A tryptophan, set in a loop between a glycine and a proline, marked the site considered here on thiamin-phosphate pyrophosphorylase from Alphaproteobacteria.

Target sequence: MRDKQSLPLIWLLSDARNDAQLEQALADLPRGSGFVFRHYHLSPEARRARFDTLAACARRRGHAVVLAGTQDWGADGRYGAPERLGPGLRLATAHDRAEIEAALAARADGIFLSPVFPTASHPGASTLGSAGFHALARLSSVPVIALGGMTAARARDLGWPRWGAIDGLASTKAA

Starting minibinder, 63 residues: MSESERIDRMIDRMDEELWKMREALLKLIQESGGDGNDELWELLMVVMVMIEELGRIRAERRQ

Here is the predicted structure of the unmutated complex.
């Protein structure tokens, strides 16, 4: 019947901006969380080396390890646009109704729906807000992961326990 | 109405009720000031998992 594990609730996504904190952030996440390795800024060799290091850190805590990319590096799944998904856990990105529908047609196991709230990386870009997020999330027959400007406090305000962040998980220890 | 149609209507009804439970839980959490009401938050998480599982069942039935 079911041939995949339950999708993690909390997702750490990697980026150049949070790279220095990732080992500690992975150790601090609840066991069995999710990790998406992105690191688009690195050369192929450096990217593979960093992936191996962080994947080992993640797996010591039981985290799922998902790759933004198509390389066969032993990741548990893929993250990206629906046409770039592959074997294992299939995590699609989506920003509107059409992209949610594309993700479902591509047999996504979960959908990162973004951006919910404003982020420093895209100031002035439109966001879904709480009402927009909920309206779109209800369209999905697979789990939806809230992304974009998320923190633990905002997840509680949104009423959505499945969420991910680049910055918001590295900074929540100071609160 | 076919047995399959009856099952699908029941699934739709269950989905409606679970979303109502989610809304009620969220309202209670917000009325408590939005701070760490961990029991209600955990119950909200359970309800959300049930909604997700029901969605998966519905999708499988359409295959």
């Amino acid at each position: 019947m079911r041939d995949k594990q339950s999708l993690p609730l909390i997702w750490l996504l990697s980026d150049a901006r949070n790279d220095a904190q990732l080992e500690q952030a992975l150790a601090d996440l609840p066991r069995g969380s999710g990790f998406v390795f992105r690191h688009y800024h690195l050369s192929p060799e450096a990217r593979r080396a960093r992936f191996d290091t962080l994947a080992a850190c993640a797996r010591r805590r039981g985290h799922a390890v998902v790759l933004a990319g198509t390389q066969d590096w032993g990741a548990d799944g893929r993250y990206g646009a629906p046409e770039r998904l592959g074997p294992g856990l299939r995590l699609a990105t989506a920003h509107d109704r059409a992209e949610i529908e594309a993700a479902l047609a591509a047999r996504a196991d979960g959908i990162f729906l973004s951006p919910v709230f404003p982020t420093a990386s895209h100031p002035g870009a439109s966001t879904l807000g709480s009402a927009g997020f909920h309206a779109l999330a209800r369209l999905s027959s697979v789990p939806v992961i809230a992304l974009g400007g998320m923190t633990a406090a905002r997840a509680r305000d949104l009423g959505w326990p499945r969420w991910g962040a680049i910055d918001g998980l590295a900074s929540t220890k100071a609160a | 109405m076919s047995e399959s149609e009856r099952i699908d209507r029941m699934i739709d009804r269950m989905d409606e009720e679970l979303w109502k439970m989610r809304e009620a839980l969220l309202k209670l959490i917000q009325e408590s000031g939005g701070d760490g009401n961990d029991e209600l938050w955990e119950l909200l998480m359970v309800v959300m998992v049930m909604i997700e599982e029901l969605g998966r069942i519905r999708a499988e039935r359409r295959q």

Every structure and change in binding described here came from calculation rather than experiment. Each trial edited the best design so far, called the template. The first template had no reliable placement on the target.

## Trial 1: L44Q and M45F

L44Q and M45F changed neighbors on binder helix 2, neither with assignable contacts. The variant was predicted to bind more weakly. Its placement also remained uncertain, leaving the loss unexplained.

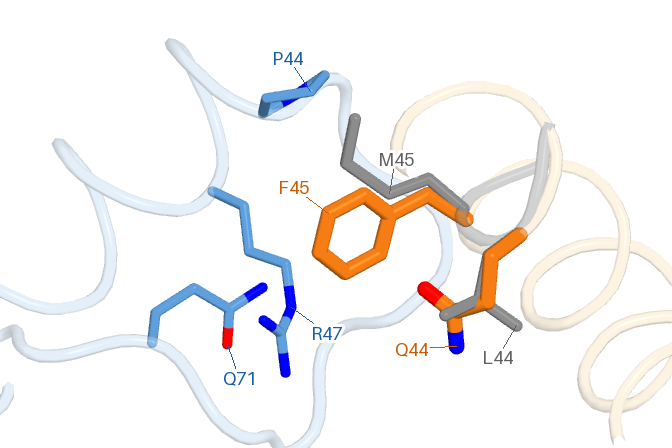
L44Q and M45F, with the old binder overlaid on the new pose, show old side chains in gray, new ones in orange, and target Pro44, Arg47 and Gln71 in blue. Dashes in these pictures mark polar contacts in a single prediction; only those that persist from model to model count as bonds in the text.

## Trial 2: L44F

L44F gave the same binder position an aromatic ring. Predicted binding weakened, and no dependable pose emerged to show why neither replacement of the leucine had brought a gain.

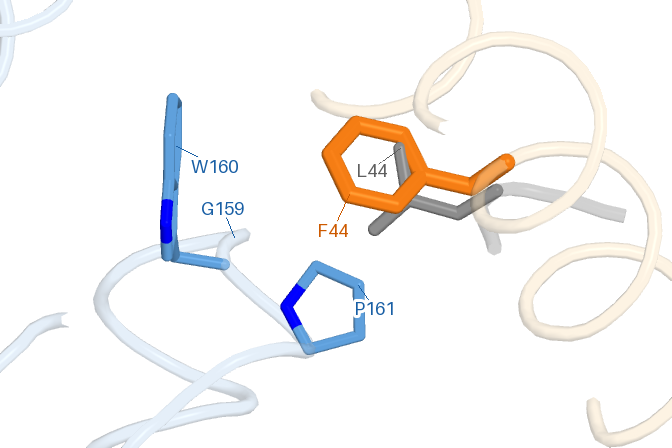
L44F is shown with target Gly159, Trp160 and Pro161.

## Trial 3: D38L

D38L exchanged an acid on helix 2, its partners unknown, for a hydrophobic side chain. This design was predicted to bind more weakly. The charge may have mattered, but there was no trustworthy pose to check.

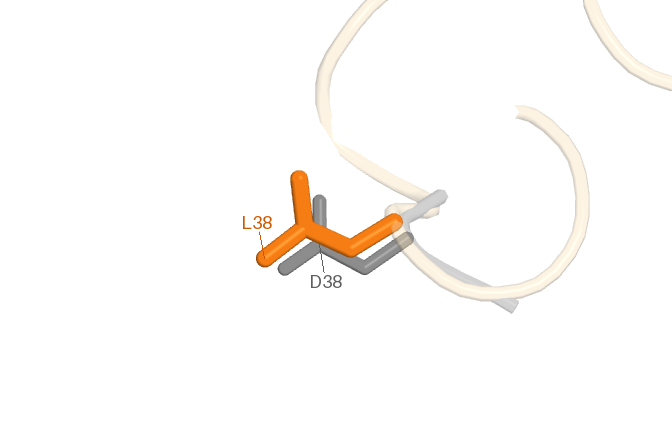
D38L is shown in overlay, with no target residue near enough to draw.

## Trial 4: W19V and R22L

W19V and R22L removed an aromatic ring and a positive charge from helix 1, where contacts were likewise undefined. Weaker binding was predicted. The binder still lacked a clear position, and the two effects could not be separated.

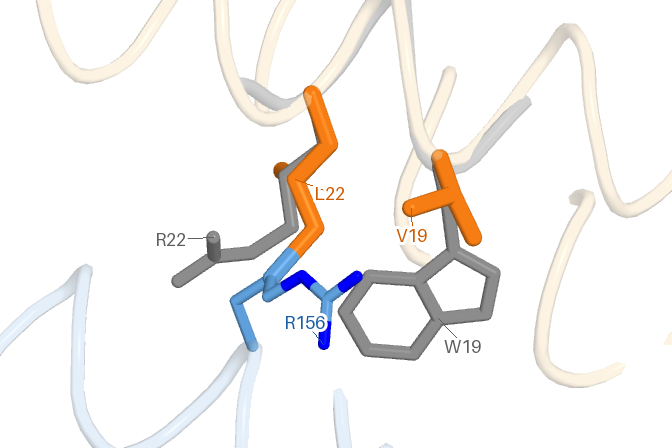
W19V and R22L are shown in overlay with target Arg156.

## Trial 5: L26N

L26N replaced a helix 1 leucine, which had no established partners, with a small amide. The variant was predicted to bind more tightly and became the template. It now had a credible pose, with binder Asn26 brushing target Arg156, Asp157, Leu158 and Gly159. A polar group probably suited the backbone at the end of this target helix better than leucine did, although such light contact hardly explained the whole effect.

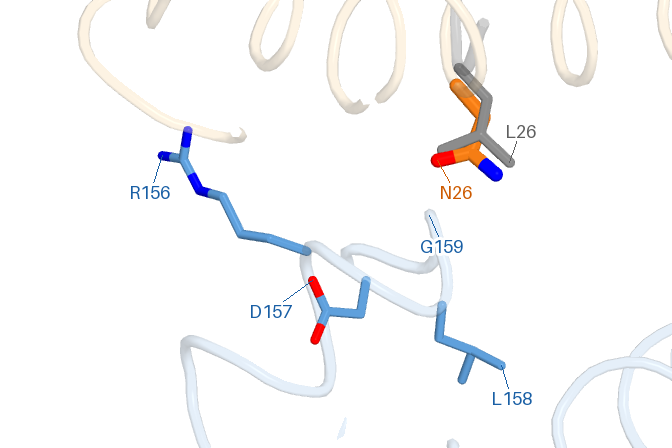
L26N is shown beside target Arg156, Asp157, Leu158 and Gly159.

## Trial 6: R22D and E52V

R22D and E52V altered both helices. Binder Arg22 had rested against target His134, hydrogen bonding to it and to the Gly159 backbone. Binder Glu52 had lain against target Pro143 and formed a salt bridge with Arg162. The variant was predicted to bind far more weakly. Its pose became uncertain, plausibly because polar anchors on both helices had gone at once.

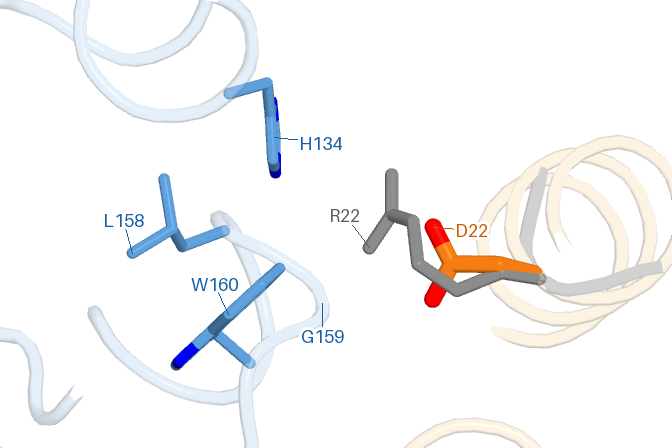
R22D is overlaid on the earlier pose near target His134, Leu158, Gly159 and Trp160.

## Trial 7: D35S and R56K

D35S changed a binder loop residue with no lasting target contact, while R56K changed a helix 2 residue that only grazed target Ser141. Predicted binding fell sharply, and no reliable pose remained. These sparse contacts did not explain so large a loss.

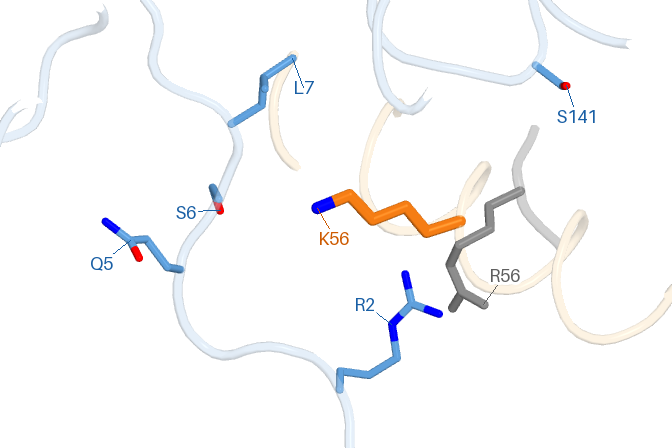
R56K is shown with target Arg2, Gln5, Ser6, Leu7 and Ser141.

## Trial 8: E52G and E53T

E52G and E53T removed adjacent binder acids, of which only Glu52 had steady partners, target Pro143 and Arg162. The design was predicted to bind much more weakly. It could no longer be placed with confidence, perhaps because the salt bridge was gone, though glycine and threonine also tend to destabilize helices.

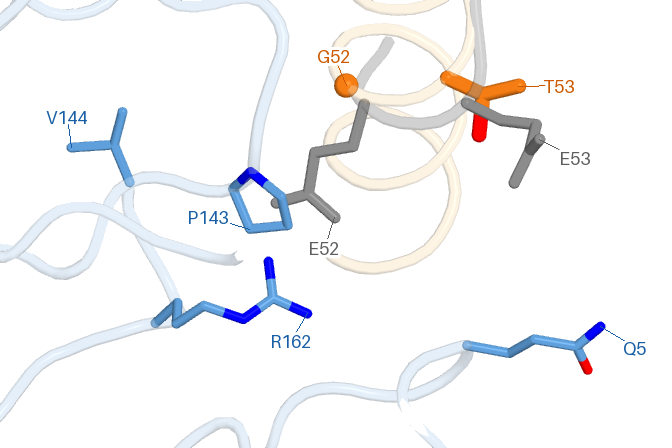
E52G and E53T are shown with target Gln5, Pro143, Val144 and Arg162.

## Trial 9: E52I

E52I alone replaced the glutamate that met target Pro143 and Arg162. Far weaker binding was predicted, with no settled pose. Isoleucine could in principle pack against proline but could not pair with arginine, so this isolated edit suggested that the charge mattered.

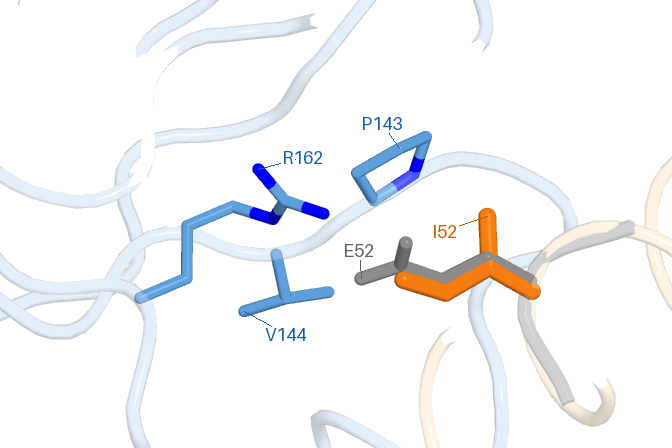
E52I is overlaid on the earlier pose beside target Pro143, Val144 and Arg162.

## Trial 10: Q30W and E52Y

Q30W and E52Y put aromatic rings in place of the same glutamate and of binder Gln30, which had hydrogen bonded to the backbone of target Arg156. The variant was predicted to bind far more weakly and had no dependable placement. Loss of the acid was again a likely cause, although the lost hydrogen bond or added bulk could have contributed.

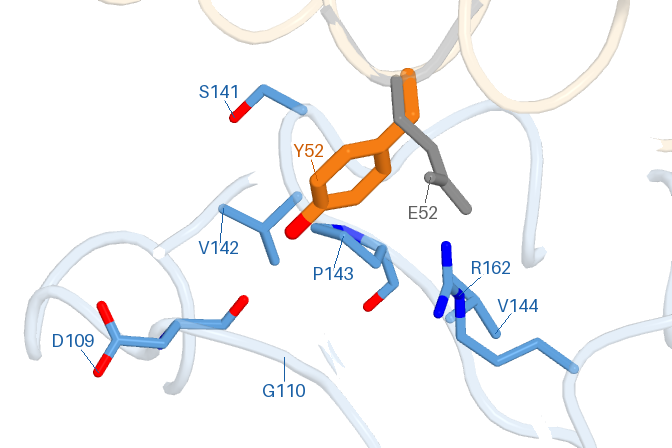
E52Y is overlaid on the earlier pose near target residues including Ser141, Pro143 and Arg162.

## Trial 11: E16D and D35Q

E16D shortened a helix 1 acid that had only skimmed target Arg138, and D35Q changed the binder loop residue that lacked steady contacts. The pair was predicted to tighten binding, and both edits entered the template. Binder Asp16 formed a salt bridge with target Arg138, and binder Arg22 gained packing against target Trp160, while binder Gln35 found no regular partner. The shorter acid may have positioned its charge better, but neither edit was tested alone.

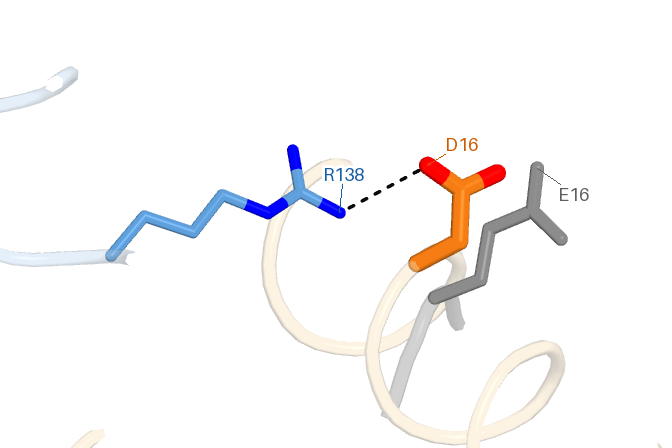
E16D is shown with target Arg138.

## Trial 12: M48V

M48V shortened a helix 2 side chain that had rested on target Trp160 and Pro161. The result was predicted to bind more weakly. The pose shifted, with binder Val48 touching target Leu9 and Pro161. Short, branched valine probably lacked methionine's reach toward the tryptophan.

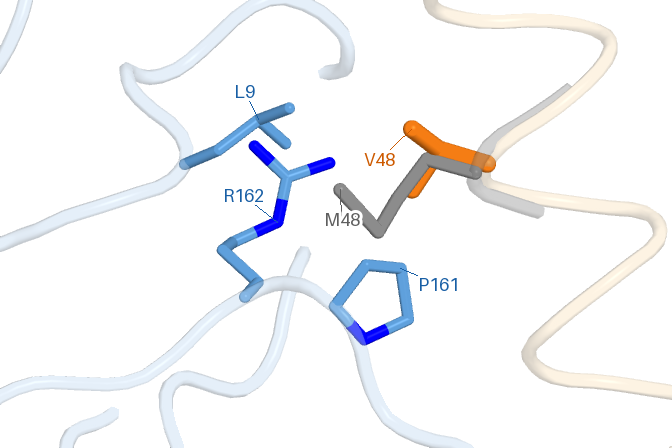
M48V is shown in overlay with target Leu9, Pro161 and Arg162.

## Trial 13: G55A

G55A added a methyl group on helix 2, where glycine had scarcely reached target Ser141. This design was predicted to bind more tightly and became the template. Binder Ala55 now packed against that serine. The methyl probably filled a small gap, and alanine may also have steadied the helix.

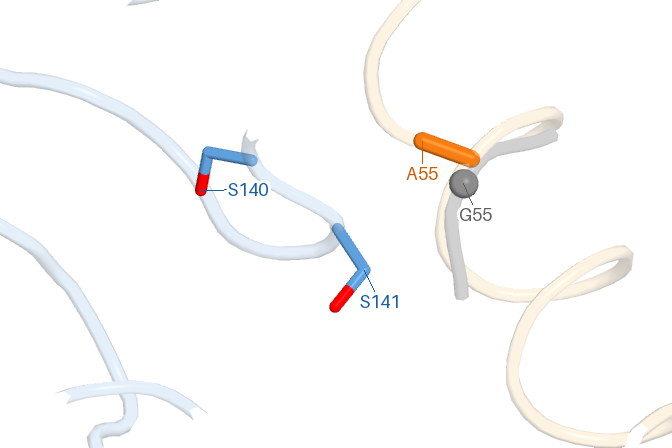
G55A is shown beside target Ser140 and Ser141.

## Trial 14: W41E

W41E substituted an acid for the helix 2 tryptophan that had spanned target Arg156, Gly159, Trp160 and Pro161. Binding was predicted to be much weaker, and the pose lost its definition. Despite the nearby arginine, glutamate apparently could not replace a broad ring lying across this loop.

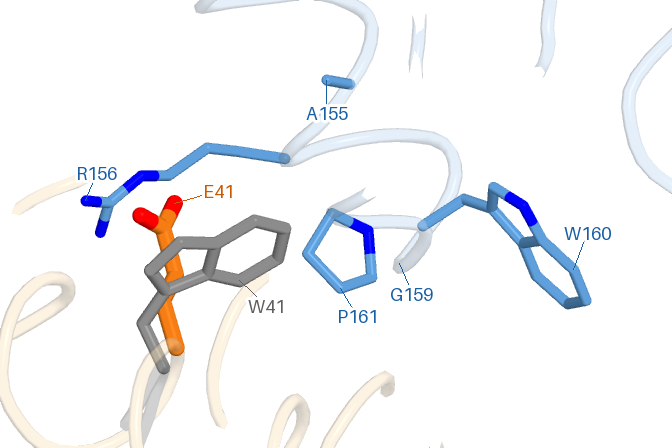
W41E is overlaid on the earlier pose near target Arg156, Gly159, Trp160 and Pro161.

## Trial 15: N26H

N26H replaced the binder asparagine that by now sat against target Gly159. The variant was predicted to bind about as tightly, so the template kept asparagine. Binder His26 contacted target Asp157, Leu158 and Gly159, hydrogen bonding to the backbones of Asp157 and Gly159. Meanwhile, binder Gln30 moved its backbone bond from target Arg156 to Asp157, binder Arg22 lost its bond to the target Leu158 backbone, and binder Arg56 escaped the like charge of target Arg2. Gains and losses seemingly canceled.

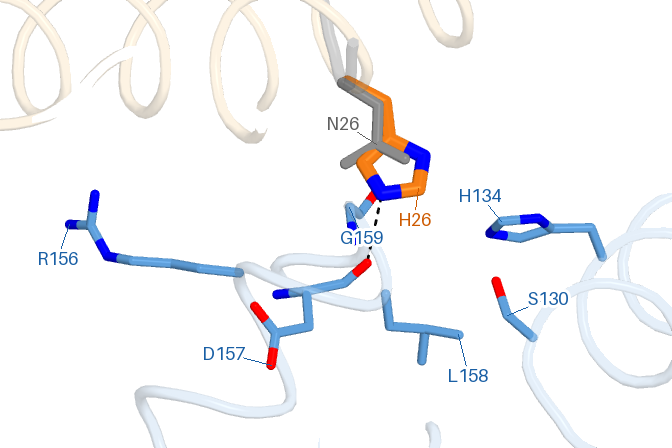
N26H is shown with target His134 and Arg156 through Gly159.

## Trial 16: M48E

M48E introduced a charge where binder methionine had covered target Trp160 and Pro161. The design was predicted to bind far more weakly, with no convincing pose. Together with the valine result, this suggested a need for both length and nonpolar character.

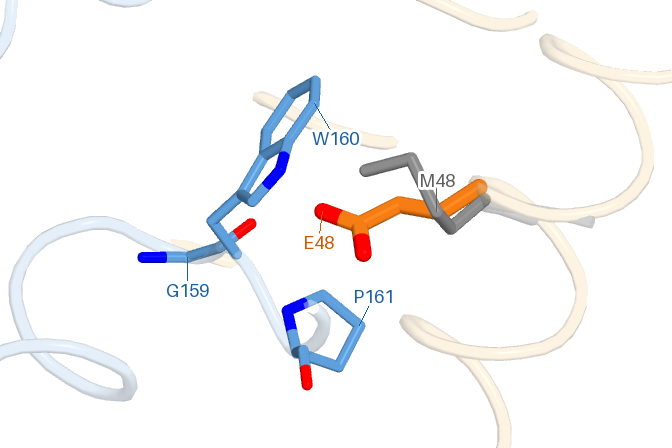
M48E is overlaid on the earlier pose beside target Gly159, Trp160 and Pro161.

## What the predictions favored

The best design, from trial 13, carried E16D, L26N, D35Q and G55A. It had a confidently modelled interface and was predicted to bind far more tightly than the start.

Final sequence: MSESERIDRMIDRMDDELWKMREALNKLIQESGGQGNDELWELLMVVMVMIEELARIRAERRQ

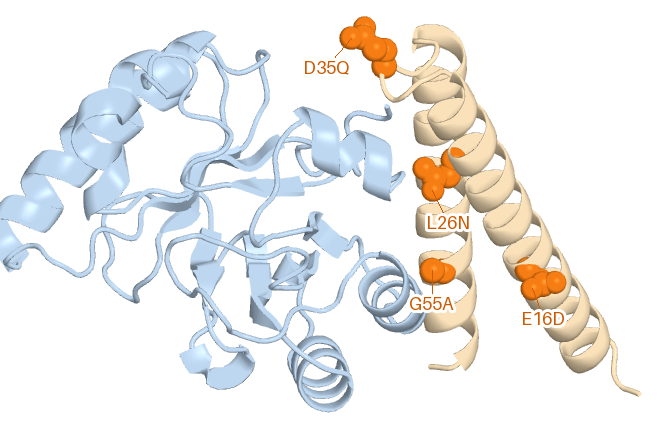
The final complex shows the target in pale blue and the binder in pale orange, with side chains that differ from the start as orange spheres.

The predictions favored nonpolar cover for the target loop of Gly159, Trp160 and Pro161: a broad aromatic at binder position 41 and a long hydrophobic side chain at 48, supported by binder Trp19, Leu44 and Met45.

Around this core, they favored acids facing target arginines. Binder Glu52 paired with Arg162, binder Asp15 and Asp16 with Arg138, binder Asp38 with Arg156, and binder Glu53 with Arg2. Binder Arg22 and Gln30 supplied hydrogen bonds to the target backbone, while a polar residue suited position 26 and alanine suited 55.

The changes to avoid, by these predictions, were placing an acid at binder position 41 or 48, shortening Met48 and removing the acid at 52. Replacing binder Arg22 or Arg56 also warranted caution, though each was changed only alongside another edit.